User: The target is the HTH-type transcriptional activator AmpR from Enterobacteriaceae.

Target sequence: MSKRLPPLNALRVFDAAARHLSFTRAAEELFVTQAAVSHQIKSLEDFLGLKLFRRRNRSLLLTEEGQSYFLDIKEIFFAINRRDA

Starting minibinder: PDEEALRRLIRKLRRVFRSPPSEQDELAEDFLRELRRAGGEFGPEFFRELIRRIKRELRRGVPRNFRDKAIFALLLARVRRRLRLAERRAAAQ

Folding the sequences together gives this model.
Amino acid sequence: MSKRLPPLNALRVFDAAARHLSFTRAAEELFVTQAAVSHQIKSLEDFLGLKLFRRRNRSLLLTEEGQSYFLDIKEIFFAINRRDA
Amino acid sequence: PDEEALRRLIRKLRRVFRSPPSEQDELAEDFLRELRRAGGEFGPEFFRELIRRIKRELRRGVPRNFRDKAIFALLLARVRRRLRLAERRAAAQ
């Protein structure tokens, strides 16, 4: 099955997961299961060819690539006319 | 020399977003094919300049709606992947 682009909802899932640094809390915000969040993040990572999250001890953290991607998403979904650009 | 490759990629990017949704997947794939070819030919400075130009297209309002912005974000991330690969190759030399 060809998956040319990941589901567009995966970006909403990534945004929530990056803000909470928790797949469980992201799932709560989005009204889906944690397993659905994890699957959407894996699918996005596979499409990008990058890891967006990593574990350190018991904490979930963004990778450097994940931080960069999170900033790109914020820029793309905000109007570019912000004064502090 | 690099200017023509940069212009081709930007034209393909614009084409994705001026086209109906039914064509966008194939046009995004066409951009990605050209990007893969560029990945074998060019070093990090090419991809840094490409990112600057893609962000200029964002400021010009090329992606207009949520779907366009989501596709735009995915394509930009693929360009950043090519930059990181090019940086790794340069560091290994």

Expert: Every structure and outcome here comes from a computational prediction, with nothing measured in an assay.

User: What does F66Y do in the binder's fourth helix?

Expert: It is predicted to be neutral, so the starting design remains the running best. Tyrosine lies against target R12 and F77 just as phenylalanine does, suggesting that the shared ring matters more than the added hydroxyl. Elsewhere, binder K55 and R84 lose their salt bridges to target D72 and E65, respectively, at no evident net cost.

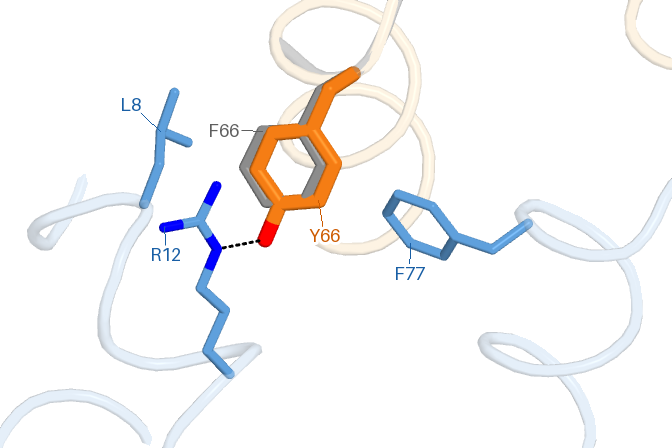
F66Y beside target L8, R12 and F77, with the old side chain in gray, the new one in orange and target residues in blue. Dashes in these pictures mark polar contacts in a single prediction; only those that persist from model to model count as bonds in the text.

User: How about E29L, in the second helix?

Expert: Predicted affinity increases, and this candidate becomes the running best. The glutamate has no stable contact with the target, whereas leucine rests against target K3, in a loop near the N-terminus. Lysine has a long hydrocarbon stem beneath its charge, which plausibly gives leucine a nonpolar surface to cover. The gain comes even though binder K55 loses its salt bridge to target D72.

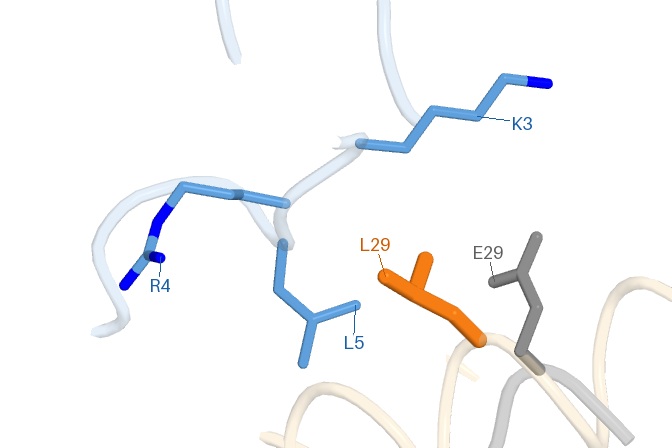
E29L with target K3, R4 and L5.

User: With L29 in place, what happens with A70M in the fourth helix?

Expert: The calculation disfavors it. Alanine sits against target L8 and L11, and methionine keeps both while also reaching target F77. Added contact need not mean a better fit: the space may simply be too tight for the longer side chain.

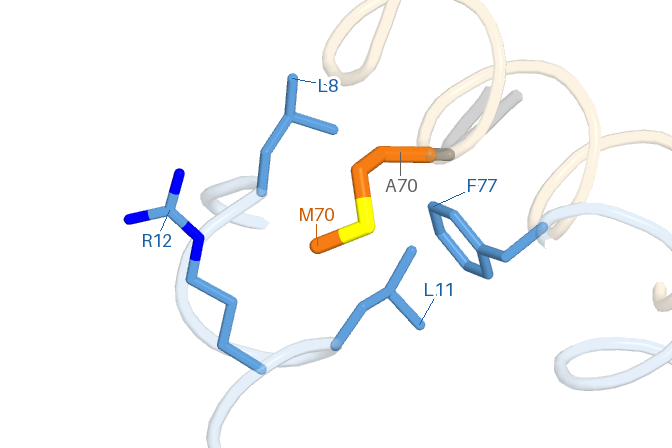
A70M with target L8, L11, R12 and F77.

User: And R60A, in the third helix?

Expert: Predicted affinity is essentially unchanged, and the running best keeps R60. Neither arginine nor alanine touches the target consistently, which probably explains why removing the charge matters so little.

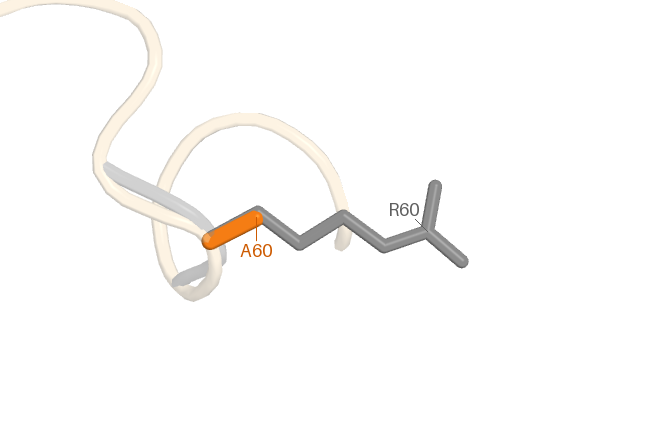
R60A, with no target residue near enough to draw.

User: What comes of R78M, in the fourth helix?

Expert: It is predicted to strengthen binding, and it joins L29 in the running best. Arginine lies against target L48 and hydrogen-bonds to the backbone of target F47. Methionine gives up that bond but keeps the L48 contact. A flexible, uncharged side chain likely suits this hydrophobic patch better than one that brings a charge to it.

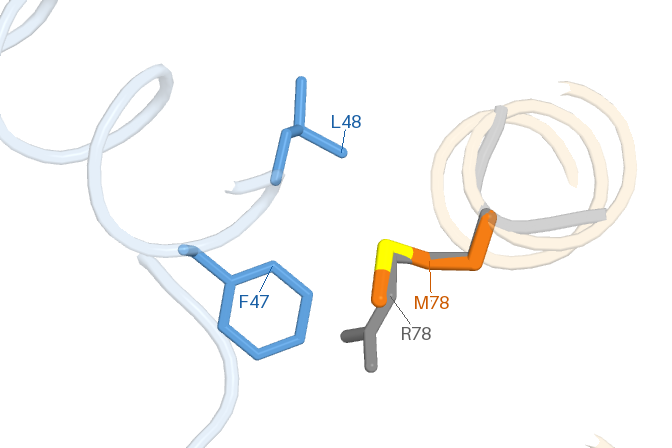
R78M with target F47 and L48.

User: What about R80V, in the same helix?

Expert: Predicted affinity decreases sharply. Arginine both lies along target D72 and forms a salt bridge with it, while the short, uncharged valine only grazes it. Binder R84 also loses contact with target E65. Binder K55 picks up a salt bridge to D72, and binder L74 and A77 meet target L11 and L48, respectively, but these gains apparently cannot replace the arginine.

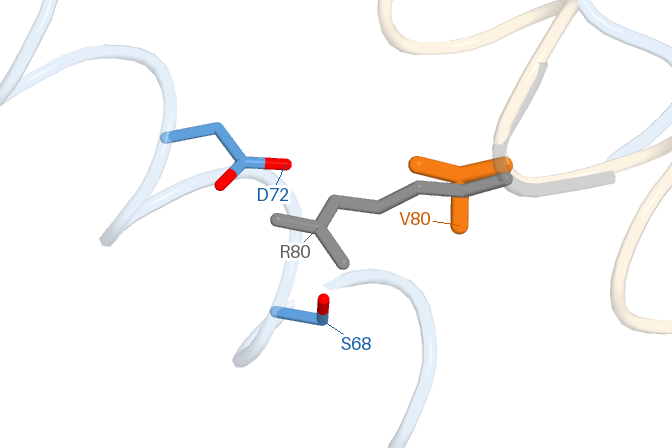
R80V with target S68 and D72.

User: How does F72Y fare, also in the fourth helix?

Expert: This mutation is predicted to be deleterious. Both rings rest on target I76, so the contacts do not explain the loss. One possibility is that the hydroxyl lands in nonpolar surroundings without a hydrogen-bonding partner.

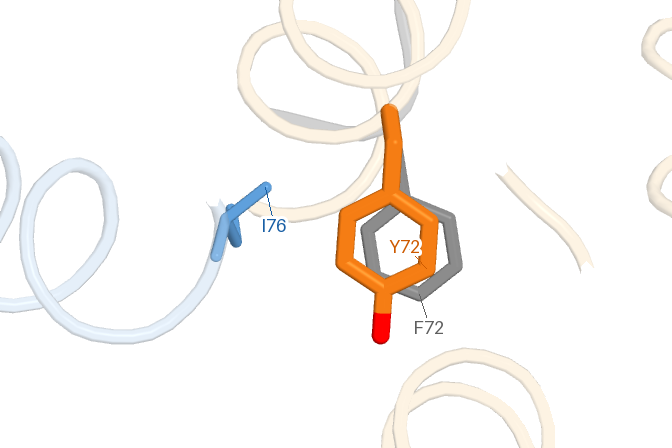
F72Y with target I76.

User: What is the effect of D25M, in the second helix?

Expert: It is strongly disfavored by the calculation. Aspartate and methionine both touch target L5, and although methionine might seem the more natural partner for a leucine, the contacts reveal neither a gain nor a reason for the drop. The aspartate's short reach or negative charge may matter here.

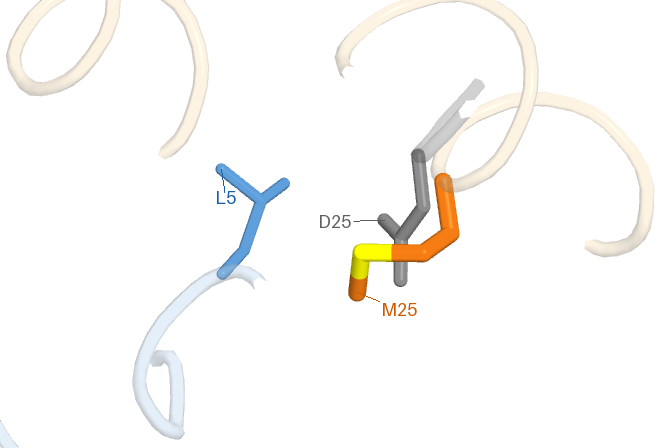
D25M with target L5.

User: And K69R, in the fourth helix?

Expert: It is predicted to weaken binding. Arginine keeps the lysine's contacts with target I76 and F77, and binder L74 gains one with target L11, so no lost contact accounts for the result. Perhaps lysine's slender chain fits these hydrophobic residues better than arginine's broad guanidinium group.

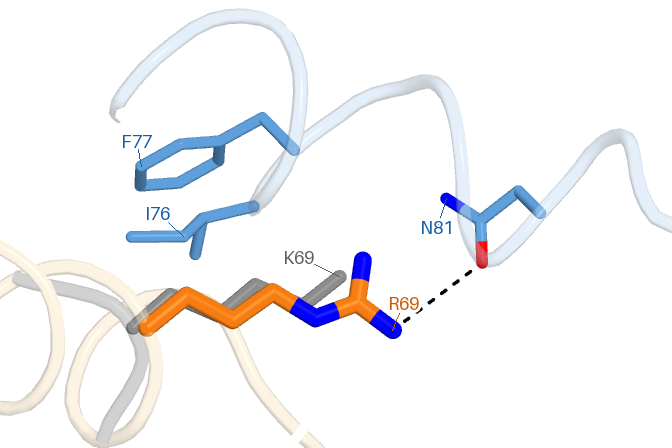
K69R with target I76, F77 and N81.

User: What does R67I do, two positions earlier?

Expert: A large decrease in affinity is predicted. Arginine and isoleucine each contact target L8, which leaves the cause unclear. Arginine can lay its flexible stem on a leucine while keeping its charge in water, an arrangement that the stiffer, branched isoleucine may be unable to match.

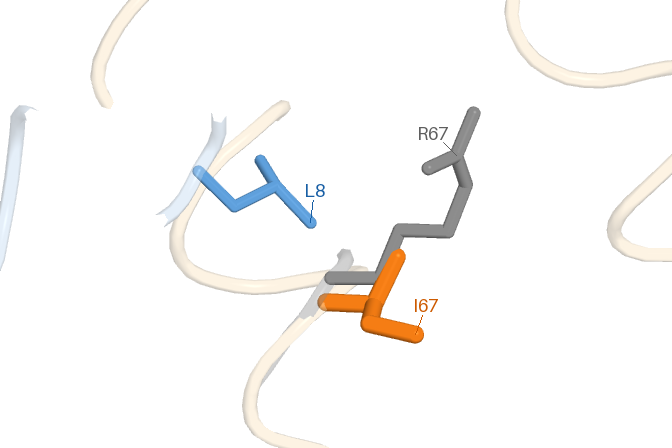
R67I with target L8.

User: How about R64K, in the loop before the fourth helix?

Expert: The calculation is indifferent to it, and R64 stays. The mutation preserves the positive charge, and neither side chain has a lasting contact with the target.

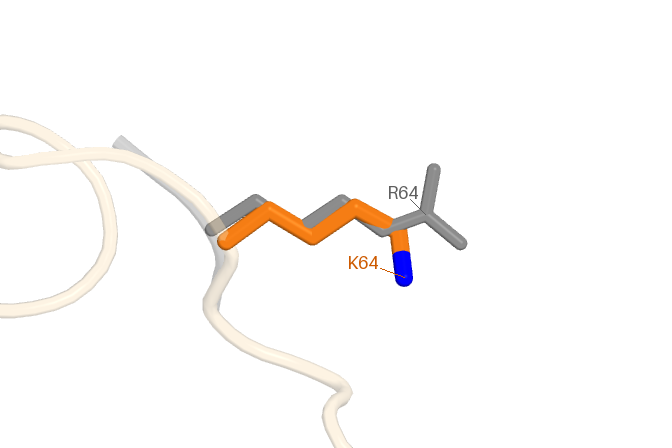
R64K, with no target residue close enough to show.

User: What happens with L76I in the binder's fourth helix?

Expert: It is predicted to be highly deleterious. Leucine sits against target D72, whereas isoleucine only brushes that residue and target I76. New contacts elsewhere do not compensate: binder K55 forms a salt bridge with D72, binder L74 meets target L11, and binder M78 meets target F47. Since leucine and isoleucine are isomers, shape is the likely cause, with branching next to the backbone changing the side chain's reach and its fit in the helix.

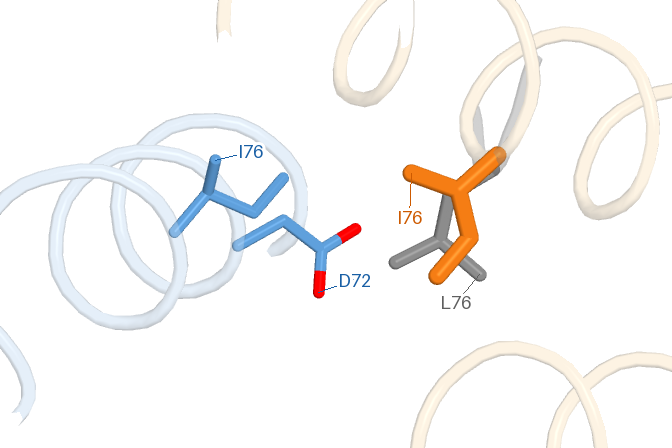
L76I with target D72 and I76.

User: And R80L?

Expert: Binding is predicted to weaken greatly. Like valine, leucine cannot form the arginine's salt bridge and makes only marginal contact with target D72. Binder R84 again leaves target E65, while binder L32 gains a contact with target F47. Together, the two mutations suggest that this position needs length and positive charge, which neither hydrophobic residue supplies.

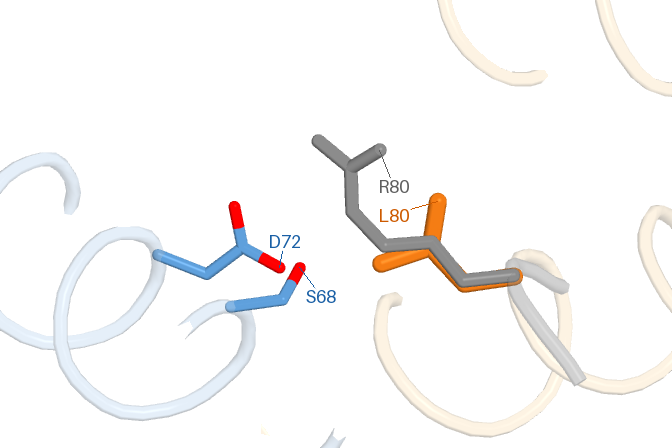
R80L with target S68 and D72.

User: What does F66L do?

Expert: Predicted affinity decreases. In the running best, the phenylalanine spans target L8, R12 and F77. Leucine holds on to L8 and F77 but loses R12, and neighboring binder R67 comes away from L8. Given that tyrosine is tolerated, an aromatic ring seems to be the useful feature, perhaps because its flat face extends to the target's arginine.

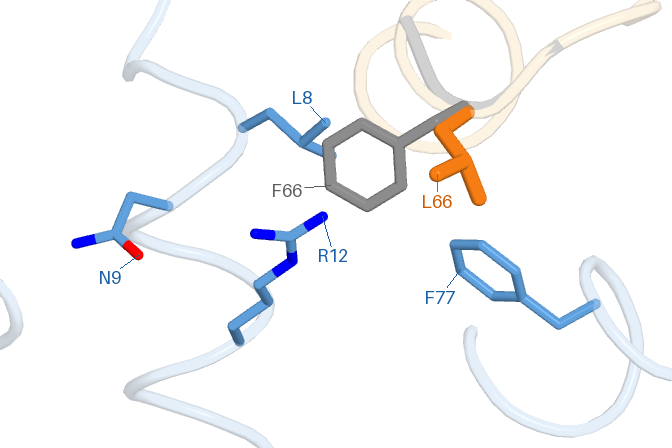
F66L with target L8, N9, R12 and F77.

User: How does L58F fare, in the third helix?

Expert: It is disfavored by the calculation. Leucine lies against target E75 and I76, while phenylalanine keeps I76 but trades E75 for target A79. Binder L32 and L74 also gain contacts with target F47 and L11, respectively. The bulkier ring appears to sit differently along the target helix, in a way that may fit less well.

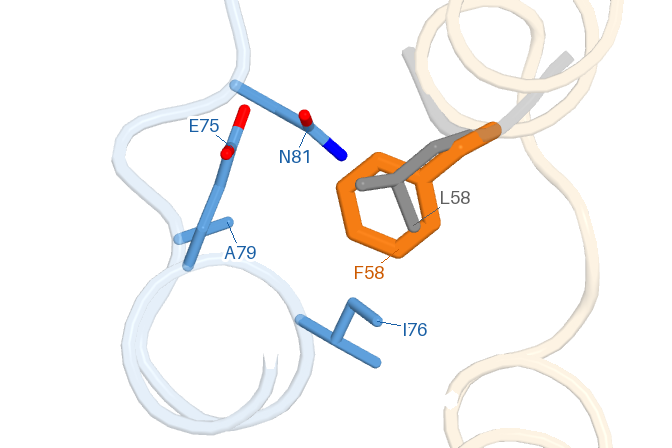
L58F with target E75, I76, A79 and N81.

User: What about A70L?

Expert: The calculation disfavors it heavily. Alanine nestles against target L8, but with leucine the complex has no reliably predicted arrangement, so its contacts cannot be described. Since methionine is also disfavored, the likely explanation is limited space, with branched leucine even harder to accommodate than a flexible chain.

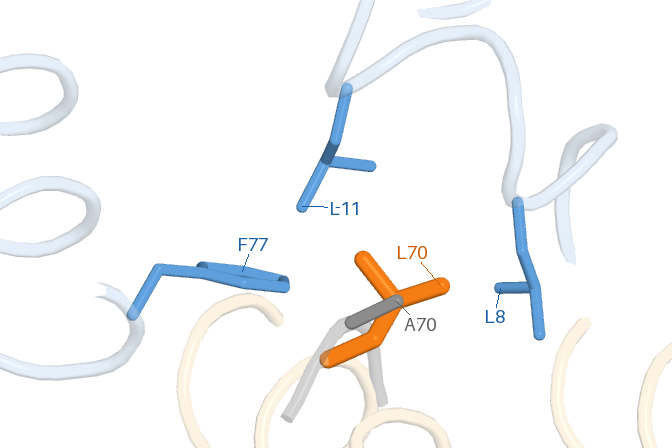
A70L, overlaid on the earlier design's pose, with target L8, L11 and F77.

User: And L29I, in the second helix?

Expert: This candidate is predicted to be neutral, so the running best retains L29. Isoleucine touches target K3 just as leucine does. This site seems to welcome a nonpolar side chain without being particular about where it branches.

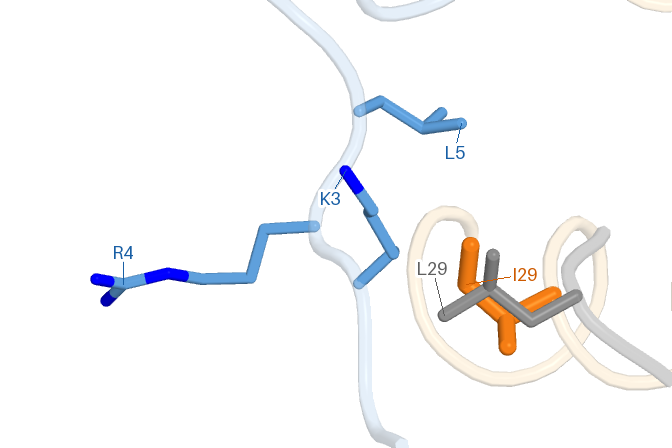
L29I with target K3, R4 and L5.

User: What is the effect of R84F, late in the fourth helix?

Expert: Predicted affinity falls steeply. Both side chains contact target E65, and the mutation adds contacts from binder K55 to target E75 and from binder L74 to target L11. The running best shows no salt bridge at position 84, so a broken one is not the explanation. Still, a positive side chain probably suits the neighboring glutamate better than a hydrophobic ring does.

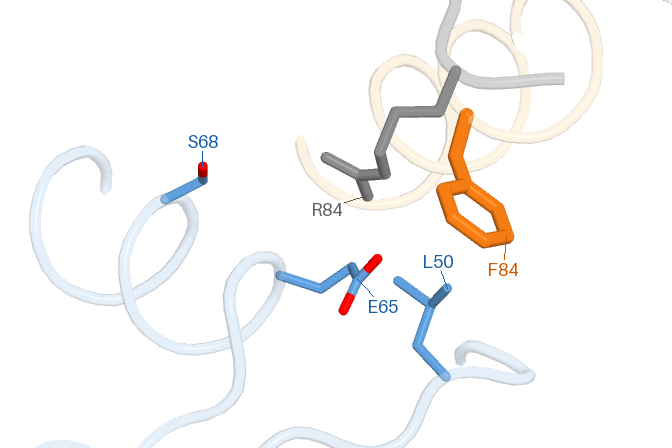
R84F with target L50, E65 and S68.

User: How about M78Y?

Expert: It is predicted to weaken binding substantially, so M78 stays. Tyrosine gives up methionine's contact with target L48, instead leaning on target F47 and hydrogen-bonding to its backbone. Binder K55 gains a salt bridge to target D72 and closer contact with target E75, and binder R84 forms a salt bridge with target E65, yet these do not offset the loss. Both arginine and tyrosine make the F47 hydrogen bond and both trail methionine, which suggests that a nonpolar fit against L48 is worth more.

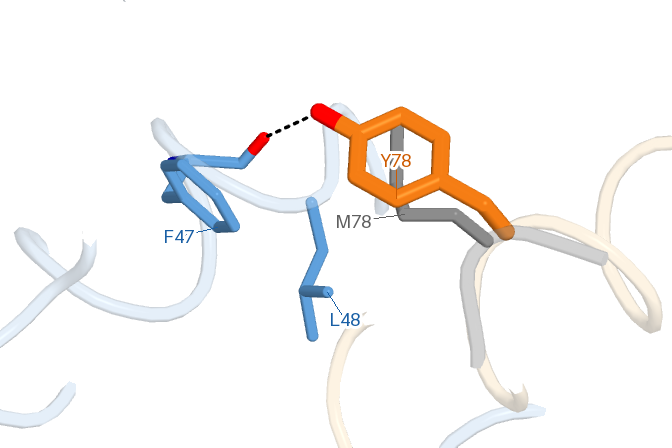
M78Y with target F47 and L48.

User: Which design is best overall, and what does this target want from a binder?

Expert: The best carries E29L and R78M. It is predicted to bind much more strongly than the starting design, and its interface is modelled with confidence.

Final sequence: PDEEALRRLIRKLRRVFRSPPSEQDELALDFLRELRRAGGEFGPEFFRELIRRIKRELRRGVPRNFRDKAIFALLLAMVRRRLRLAERRAAAQ

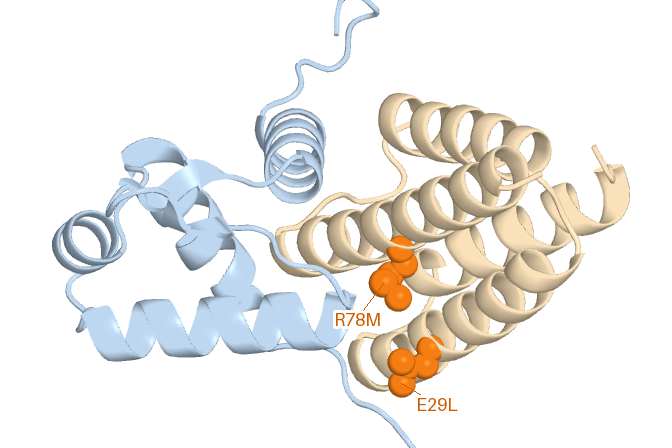
The whole final complex, with the target in pale blue, the binder in pale orange and the mutated side chains L29 and M78 as orange spheres.

The binder's fourth helix carries most of the interface. Against target L8, R12 and F77, the predictions favor an aromatic ring at binder position 66, with a small alanine at 70 and arginine at 67 beside L8. Around target I76, they favor binder L58, K69 and F72 over the bulkier replacements tried. Flexible, nonpolar methionine at binder position 78 suits target L48, while leucine or isoleucine at 29 suits target K3. Binder D25, beside target L5, is preferred to methionine.

On the target's acidic side, the predictions favor binder R80 and L76 against D72, and binder R84 beside E65. Binder positions 60 and 64 lie outside the interface and tolerate the mutations tried. The changes to avoid, by these calculations, are enlarging position 70, removing the ring at 66, placing tyrosine at 72 or 78 or isoleucine at 76, and replacing the arginines at 67, 80 or 84 with hydrophobic residues.